A tryptophan in one strand of this target offers a broad, flat aromatic face, and much of what a binder can do here depends on how it meets that face and the nonpolar and charged ground around it. The target is the ribosomal protein S18 acetylase RimI from Actinomycetes, the enzyme that acetylates the N-terminus of ribosomal protein S18. The binder is a minibinder of 64 residues. Both the structures and the binding effects described here are computed predictions; none has been measured.

Target sequence: MNDGPTRHDEAPDGVGGQGGRVRVRPREDADLPGCVRLLTEVHERDGYPLIWPERPVEWLVGSSPLAAWVALLDEMVVGHVALSHCRPGDVAPGLLRERDGGAHEGAPRPAVLGRLAVGPAARGRGAGTRLVTRAVEYARTHGLRPVLDVVDSDRSAVALYERLGWHRLGYVEQRWGADQTVTIHCYAAPD
Starting binder sequence: MKRKVRRTRVYLADDESPLEAFVVTDEDGNVLANPLIFTPDDDQEEVKKIAVEAAEKGDFPRLR

Folding the sequences together gives this model.
């Protein structure tokens, strides 16, 4: 499960500005080379993902894909986000179930939002907001509620989710590497 | 490669009662996959199997 620690340090652009605005659409297989180039750039600049994947295309697609989107600027991939199926025991979906007292009929099923990356060329243009908003819109029309994990040190991602009204579900502390302890926060999209 | 299954705690924002999770590490303590929560009603051995399988696949997307 991708916790969504992304490189999307952005503020909303002004209303009505159209020049240089990113376009968001569903990801196509032909986008995958551009997505890998984006991920490489984000990794070099921001350290996400922390450990470079041996097979970046397989990592981006994931083992349980639902849907994915790209952000484009001048036909270049400058942003990415994905929704994935939950697996038994996944932390953020489990926290959602425990908070709500278990599943009830009519409740949307959780889906994991992750692999959120925004390149430097798209920063300050609202790309992260547009990507997350598009994924939430998809989830709503499909009976899904996005959840995610984010490391606490990714201040811009945390700020984005909170500005968009995501609800904190809880947290977990993990040991990453020999001497590194991190806090991972979990959020759910607004109802 | 030798993997170890360990327990950790996961905290709800509005309730101080923790949940438990399995985390899989290498022998040096490096986390190899996302933790998986379980409750007393879960088949804990099945949850452990899932956690180990995720680690074997390198399915650790937030760190990788």

The tryptophan is W176, in a run of target strand that goes from R168 to G177. Beside it lies a helix that presents V91 and L95 as nonpolar surface, and R97, E98 and R99 as charge. The loop before that helix adds R87, P88, G89 and D90.

In the starting model, the binder's first strand lies along the target strand: Y11 and A13 make backbone hydrogen bonds with the target's Y171 and L169. Between them in sequence, L12 reaches the target's L95 and E98, while V10 sits against V91, L95 and V172. The binder's V31, F60 and L63 gather around W176, and I37 holds the G89 loop through a backbone hydrogen bond. Each round below edits the current lead, which at first is this starting design.

The first round makes V10I. This edit is disfavored by the calculation, and the starting design remains the current lead. V10 is a strand residue in contact with the target's V91, L95 and V172, all nonpolar. Isoleucine is just as greasy but one carbon larger, and the model cannot place it with confidence. A plausible inference is that this spot has little room to spare, though uncertain placement is thin evidence.

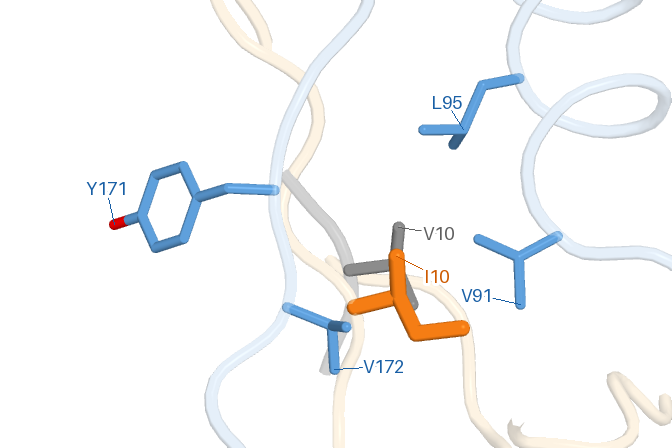
Close-up of V10I with the old side chain in gray, the new one in orange and the target's V91, L95, Y171 and V172 in blue. Dashes in these pictures mark polar contacts in a single prediction; the text counts only contacts that most of the models share.

The next round makes I37V, in the binder loop that meets the target's G89. The calculation favors it, and the design with V37 becomes the current lead. I37 touches G89, V91 and G94; the smaller V37 gives up G94 but keeps the other two and the backbone hydrogen bond with G89. Elsewhere, the binder's L19 gains L95, N30 gains G177, and the backbone of D28 hydrogen-bonds to R175, while V31 loses W176. The gain may come from a slimmer side chain letting the surrounding contacts settle.

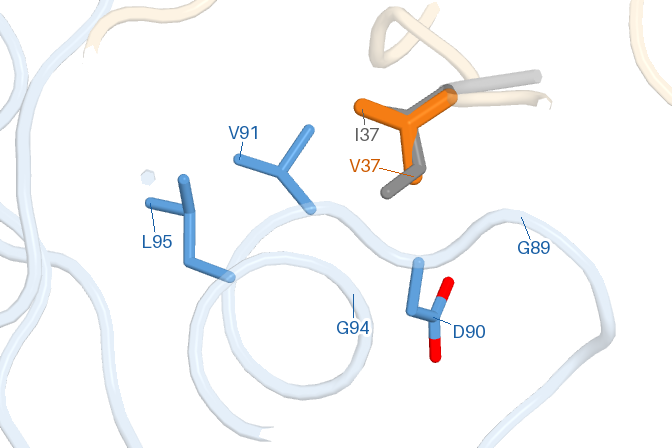
Close-up of I37V with the target's G89, D90, V91, G94 and L95.

V31L comes next, in the loop facing the end of the target strand. It is disfavored by the calculation, so V31 stays. In the current lead, V31 touches the target's Q174 and R175 and shares a backbone hydrogen bond with R175. L31 reaches W176 and keeps Q174, but the contact and hydrogen bond with R175 disappear, and the whole pose shifts. The longer side chain probably buys its aromatic contact at the expense of the backbone pairing.

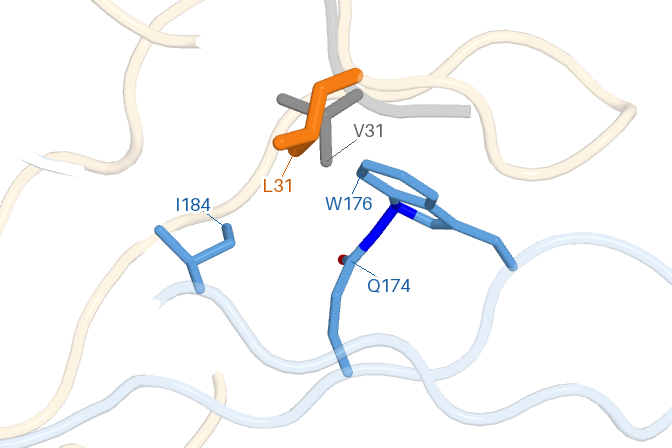
Close-up of V31L, with the old binder laid onto the new pose and the target's Q174, W176 and I184 drawn.

A double edit on the first strand follows, V10F with L12E. The calculation strongly disfavors the pair, and the current lead is unchanged. V10 sits on nonpolar V91, L95 and V172, and L12 touches L95 and E98. Phenylalanine is much bulkier than valine, and glutamate would bring a negative charge toward the target's own E98. Either could hurt, but neither new side chain is placed confidently and the round cannot separate them.

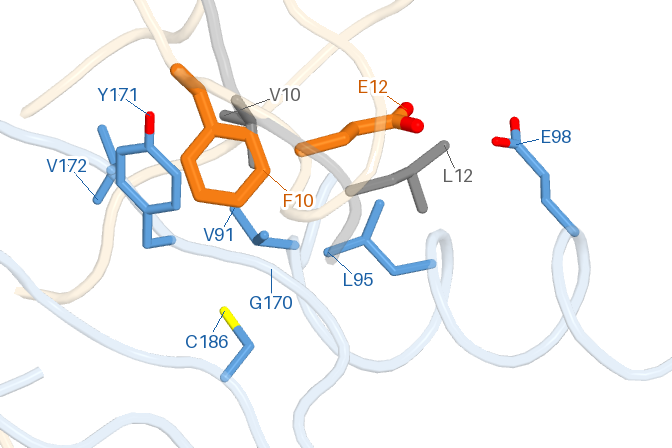
Close-up of V10F and L12E with the target's V91, L95, E98, G170, Y171, V172 and C186.

The next pair is L36I with P61R, both in binder loops. It is disfavored by the calculation and is not carried forward. I36 keeps the contact with the target's G89 that L36 has. Position 61 changes more: P61 only grazes Q174 and W176, whereas R61 lies against R87, V112 and R115 and forms a salt bridge with D90. That puts a positive charge beside two target arginines, a likely cost that the salt bridge may not repay. The pose also shifts, and the hydrogen bonds from the backbones of D28 and V31 to R175 are lost.

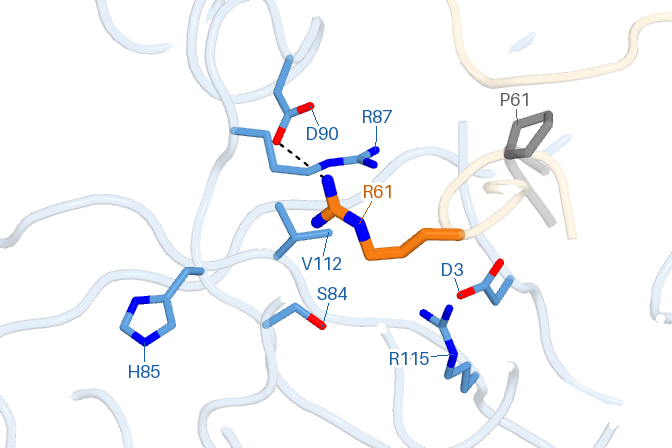
Close-up of P61R, with the old binder laid onto the new pose and the target's D3, S84, H85, R87, D90, V112 and R115 drawn.

T8D then changes a residue near the start of the first strand. The calculation disfavors it, and T8 is kept. Neither side chain holds a lasting contact with the target, so nothing at position 8 itself explains the result. What changes is the rest of the pose: the binder's V10 loses V91, L19 loses L95, and the D28 backbone loses R175, while V31 gains W176 and L32 gains I51.

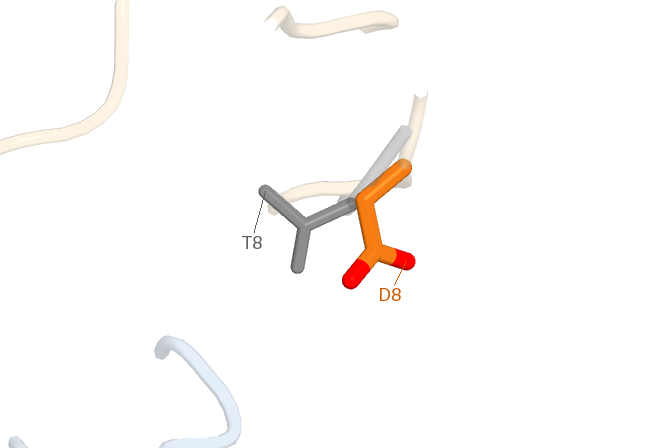
Close-up of T8D, with the old binder laid onto the new pose and no target residue close enough to be drawn.

V10K with P61V returns to two positions already seen. The pair is strongly disfavored by the calculation, and the current lead stands. Lysine would carry a positive charge into the nonpolar patch of V91, L95 and V172, a poor match in polarity. V61 replaces a proline with only slight contact to Q174 and W176. Neither new residue is modelled with confidence, so the blame cannot be assigned firmly.

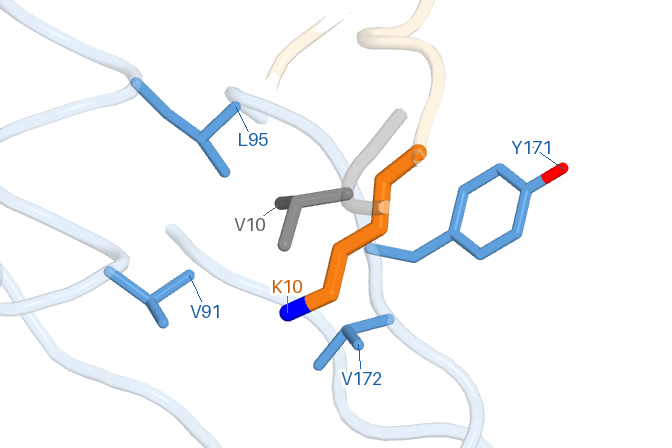
Close-up of V10K laid onto the earlier design's pose, with the target's V91, L95, Y171 and V172.

V10I appears again, now with F60L. This combination is strongly disfavored by the calculation, and both original residues stay. F60 is a loop residue that rests on the target's I51 in the current lead. Leucine remains nonpolar but gives up the aromatic ring, which may cost some of that contact. Neither replacement has a dependable position, and V10I has already fared poorly alone, so F60L's share is unknown.

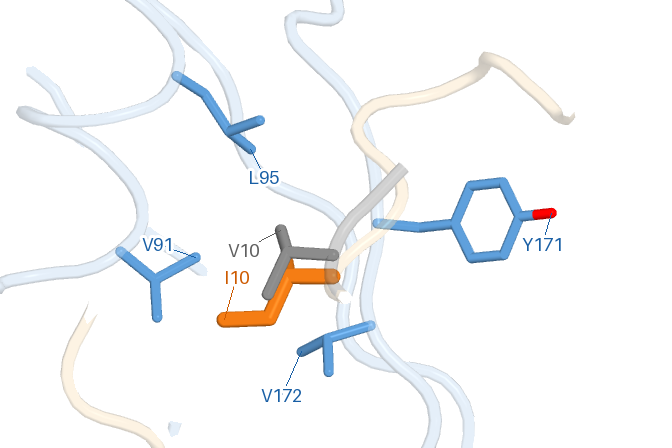
Close-up of V10I laid onto the earlier design's pose, with the target's V91, L95, Y171 and V172.

R9E and A13P are tried together. The calculation disfavors them, and neither is kept. R9 makes only light contact with V172, while A13 touches R168 and L169 and shares a backbone hydrogen bond with L169. One edit reverses a charge; the other puts a rigid ring into a residue whose backbone is in use. The proline is the more natural suspect, but the new residues are not confidently placed and the edits are not tested apart.

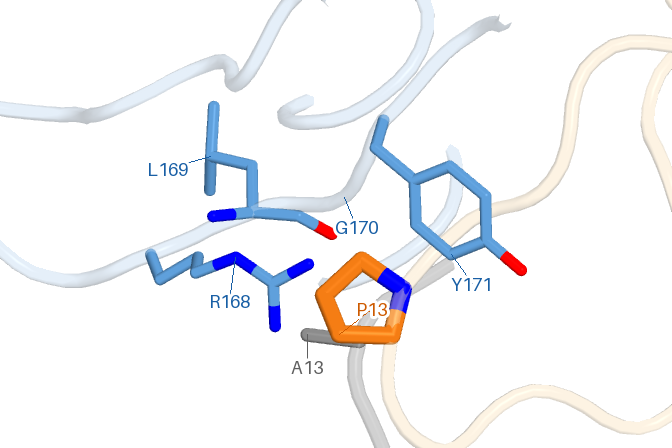
Close-up of A13P laid onto the earlier design's pose, with the target's R168, L169, G170 and Y171.

V10S with V37Y changes size in both directions. The pair is strongly disfavored by the calculation, leaving the current lead in place. Serine is smaller and more polar than the valine it replaces against V91, L95 and V172. Tyrosine is far larger than V37, which sits close to G89 and V91. Both mismatches are plausible causes, though the model gives no reliable view of either new side chain.

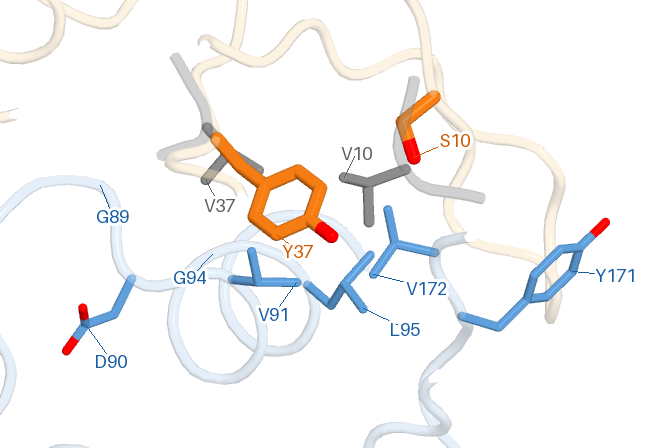
Close-up of V37Y and V10S laid onto the earlier design's pose, with the target's G89, D90, V91, G94, L95, Y171 and V172.

L19A and L63V both trim nonpolar side chains. Together they are strongly disfavored by the calculation, and both leucines remain. L19, on the binder's second strand, covers the target's L95 and the neighboring E98; L63, in the C-terminal loop, lightly meets P49, W59 and R115. Alanine removes most of L19's bulk, so lost nonpolar coverage is a reasonable inference, but the new placements are uncertain and L63V may contribute.

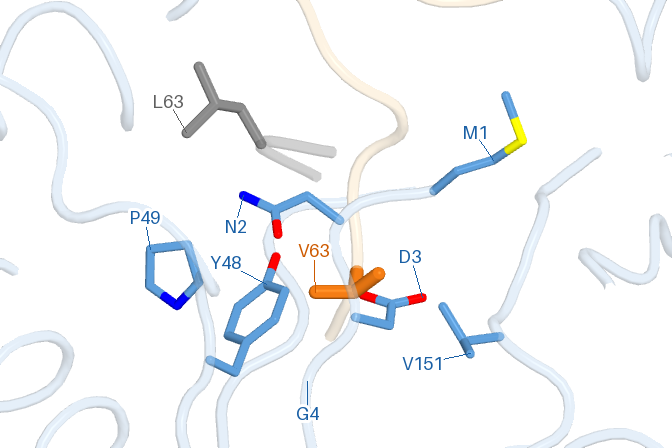
Close-up of L63V laid onto the earlier design's pose, with the target's M1, N2, D3, G4, Y48, P49 and V151.

L12N with N30I swaps polarity at two places, nonpolar to polar on the first strand and the reverse in the loop near W176. The calculation strongly favors the pair, and both edits enter the current lead. N12 keeps only light contact with L95, L169 and G170, where L12 touched L95 and E98. I30 keeps N30's contact with G177 and adds W176, a good match between a greasy side chain and an aromatic ring. The binder's E16 also gains a hydrogen bond to Y171, while P35 loses Q174. The new contact with W176 is an attractive explanation, but the two edits are never separated.

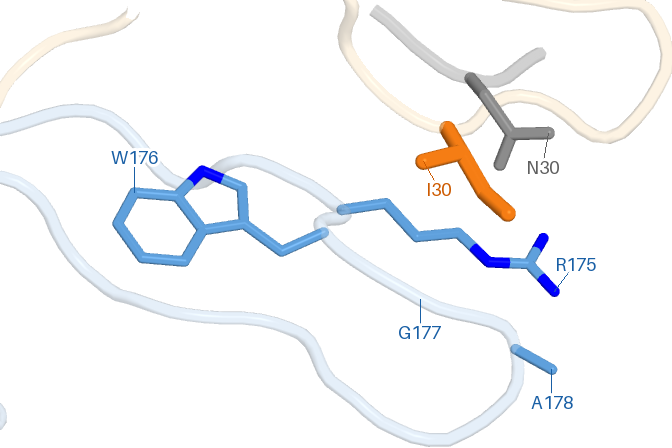
Close-up of N30I with the target's R175, W176, G177 and A178.

T8I with A13Q follows on this new lead. The pair is strongly disfavored by the calculation and goes no further. Oddly, the local contacts hardly change: I8 still brushes V172 and E173, and Q13 still touches R168 and L169 with the backbone hydrogen bond to L169 intact. The one visible loss is E16's contact and hydrogen bond with Y171. That seems too little to account for so large a drop, so the cause stays open.

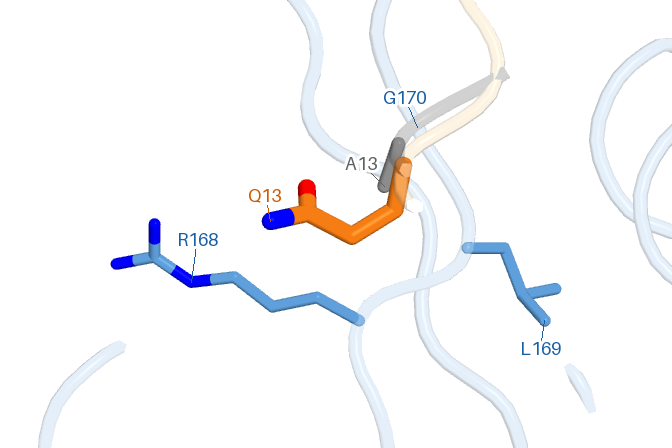
Close-up of A13Q with the target's R168, L169 and G170.

P61K tests position 61 alone. The calculation neither favors nor disfavors it, and P61 is retained. P61 has only slight contact with Q174 and W176, and K61 settles on no target residue at all. R64 meanwhile gains Y48 and a salt bridge with D154, with no net benefit predicted. The likely reading is that a side chain pointing at nothing changes little.

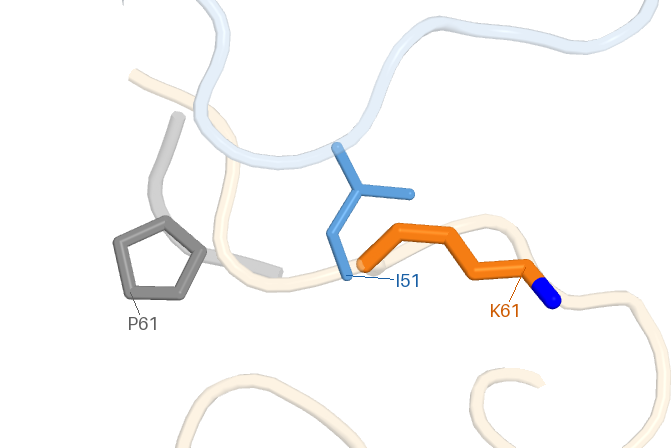
Close-up of P61K, with the old binder laid onto the new pose and the target's I51 drawn.

Y11F with P61D joins a strand edit to a loop edit. The pair is favored by the calculation and becomes the current lead. F11 differs from Y11 only by the missing hydroxyl, and it keeps both the contact and the backbone hydrogen bond with Y171. D61 comes lightly near W59, R87 and R115, placing negative charge by two arginines, which may help. As the pose shifts, D42 gains a salt bridge with R97 and E46 touches P88, while D59 loses its salt bridge with R87 and R62 moves near that same arginine. Credit cannot be divided between the two edits.

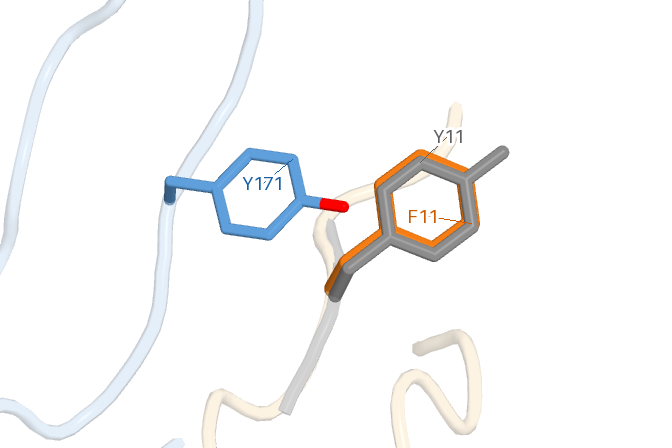
Close-up of Y11F with the target's Y171.

This last lead is the best design overall, strongly favored by the calculation over the starting one. It carries Y11F, L12N, N30I, I37V and P61D.

Final binder sequence: MKRKVRRTRVFNADDESPLEAFVVTDEDGIVLANPLVFTPDDDQEEVKKIAVEAAEKGDFDRLR

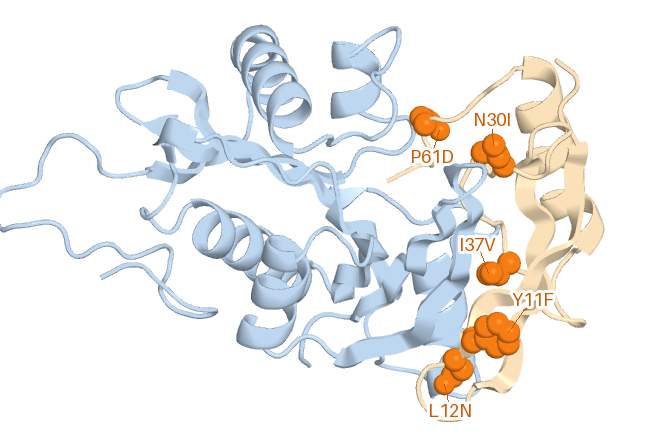
The whole final complex, with the target in pale blue, the binder in pale orange and the side chains that differ from the start as orange spheres.

What this target appears to want, as far as the predictions go, is a strand laid along its own strand, with backbone hydrogen bonds from positions 11 and 13 to Y171 and L169. Position 11 accepts phenylalanine, in the pair that includes P61D. At 13, the predictions favor keeping alanine, though both alternatives came with a second edit.

Position 10 calls for valine against V91, L95 and V172. Isoleucine is disfavored alone, and larger, charged or small polar replacements all fare badly in pairs. L19 probably belongs to the same nonpolar patch and is best left large. Position 37 prefers valine to isoleucine beside G89, and tyrosine there looks risky.

Near W176, a nonpolar residue at 30 looks promising, with asparagine at 12 as its untested partner in that gain. V31 is better left alone, since leucine costs the backbone pairing with R175. At the rim, the target's R87, R97, R99 and R115 make acidic side chains sensible, as D14 and D42 show with their modelled salt bridges to R99 and R97. Position 61 tolerates lysine and may welcome aspartate, while arginine there sits among like charges. Above all, the predictions favor small, well-matched changes, and caution even where a side chain seems to touch nothing, as T8D shows.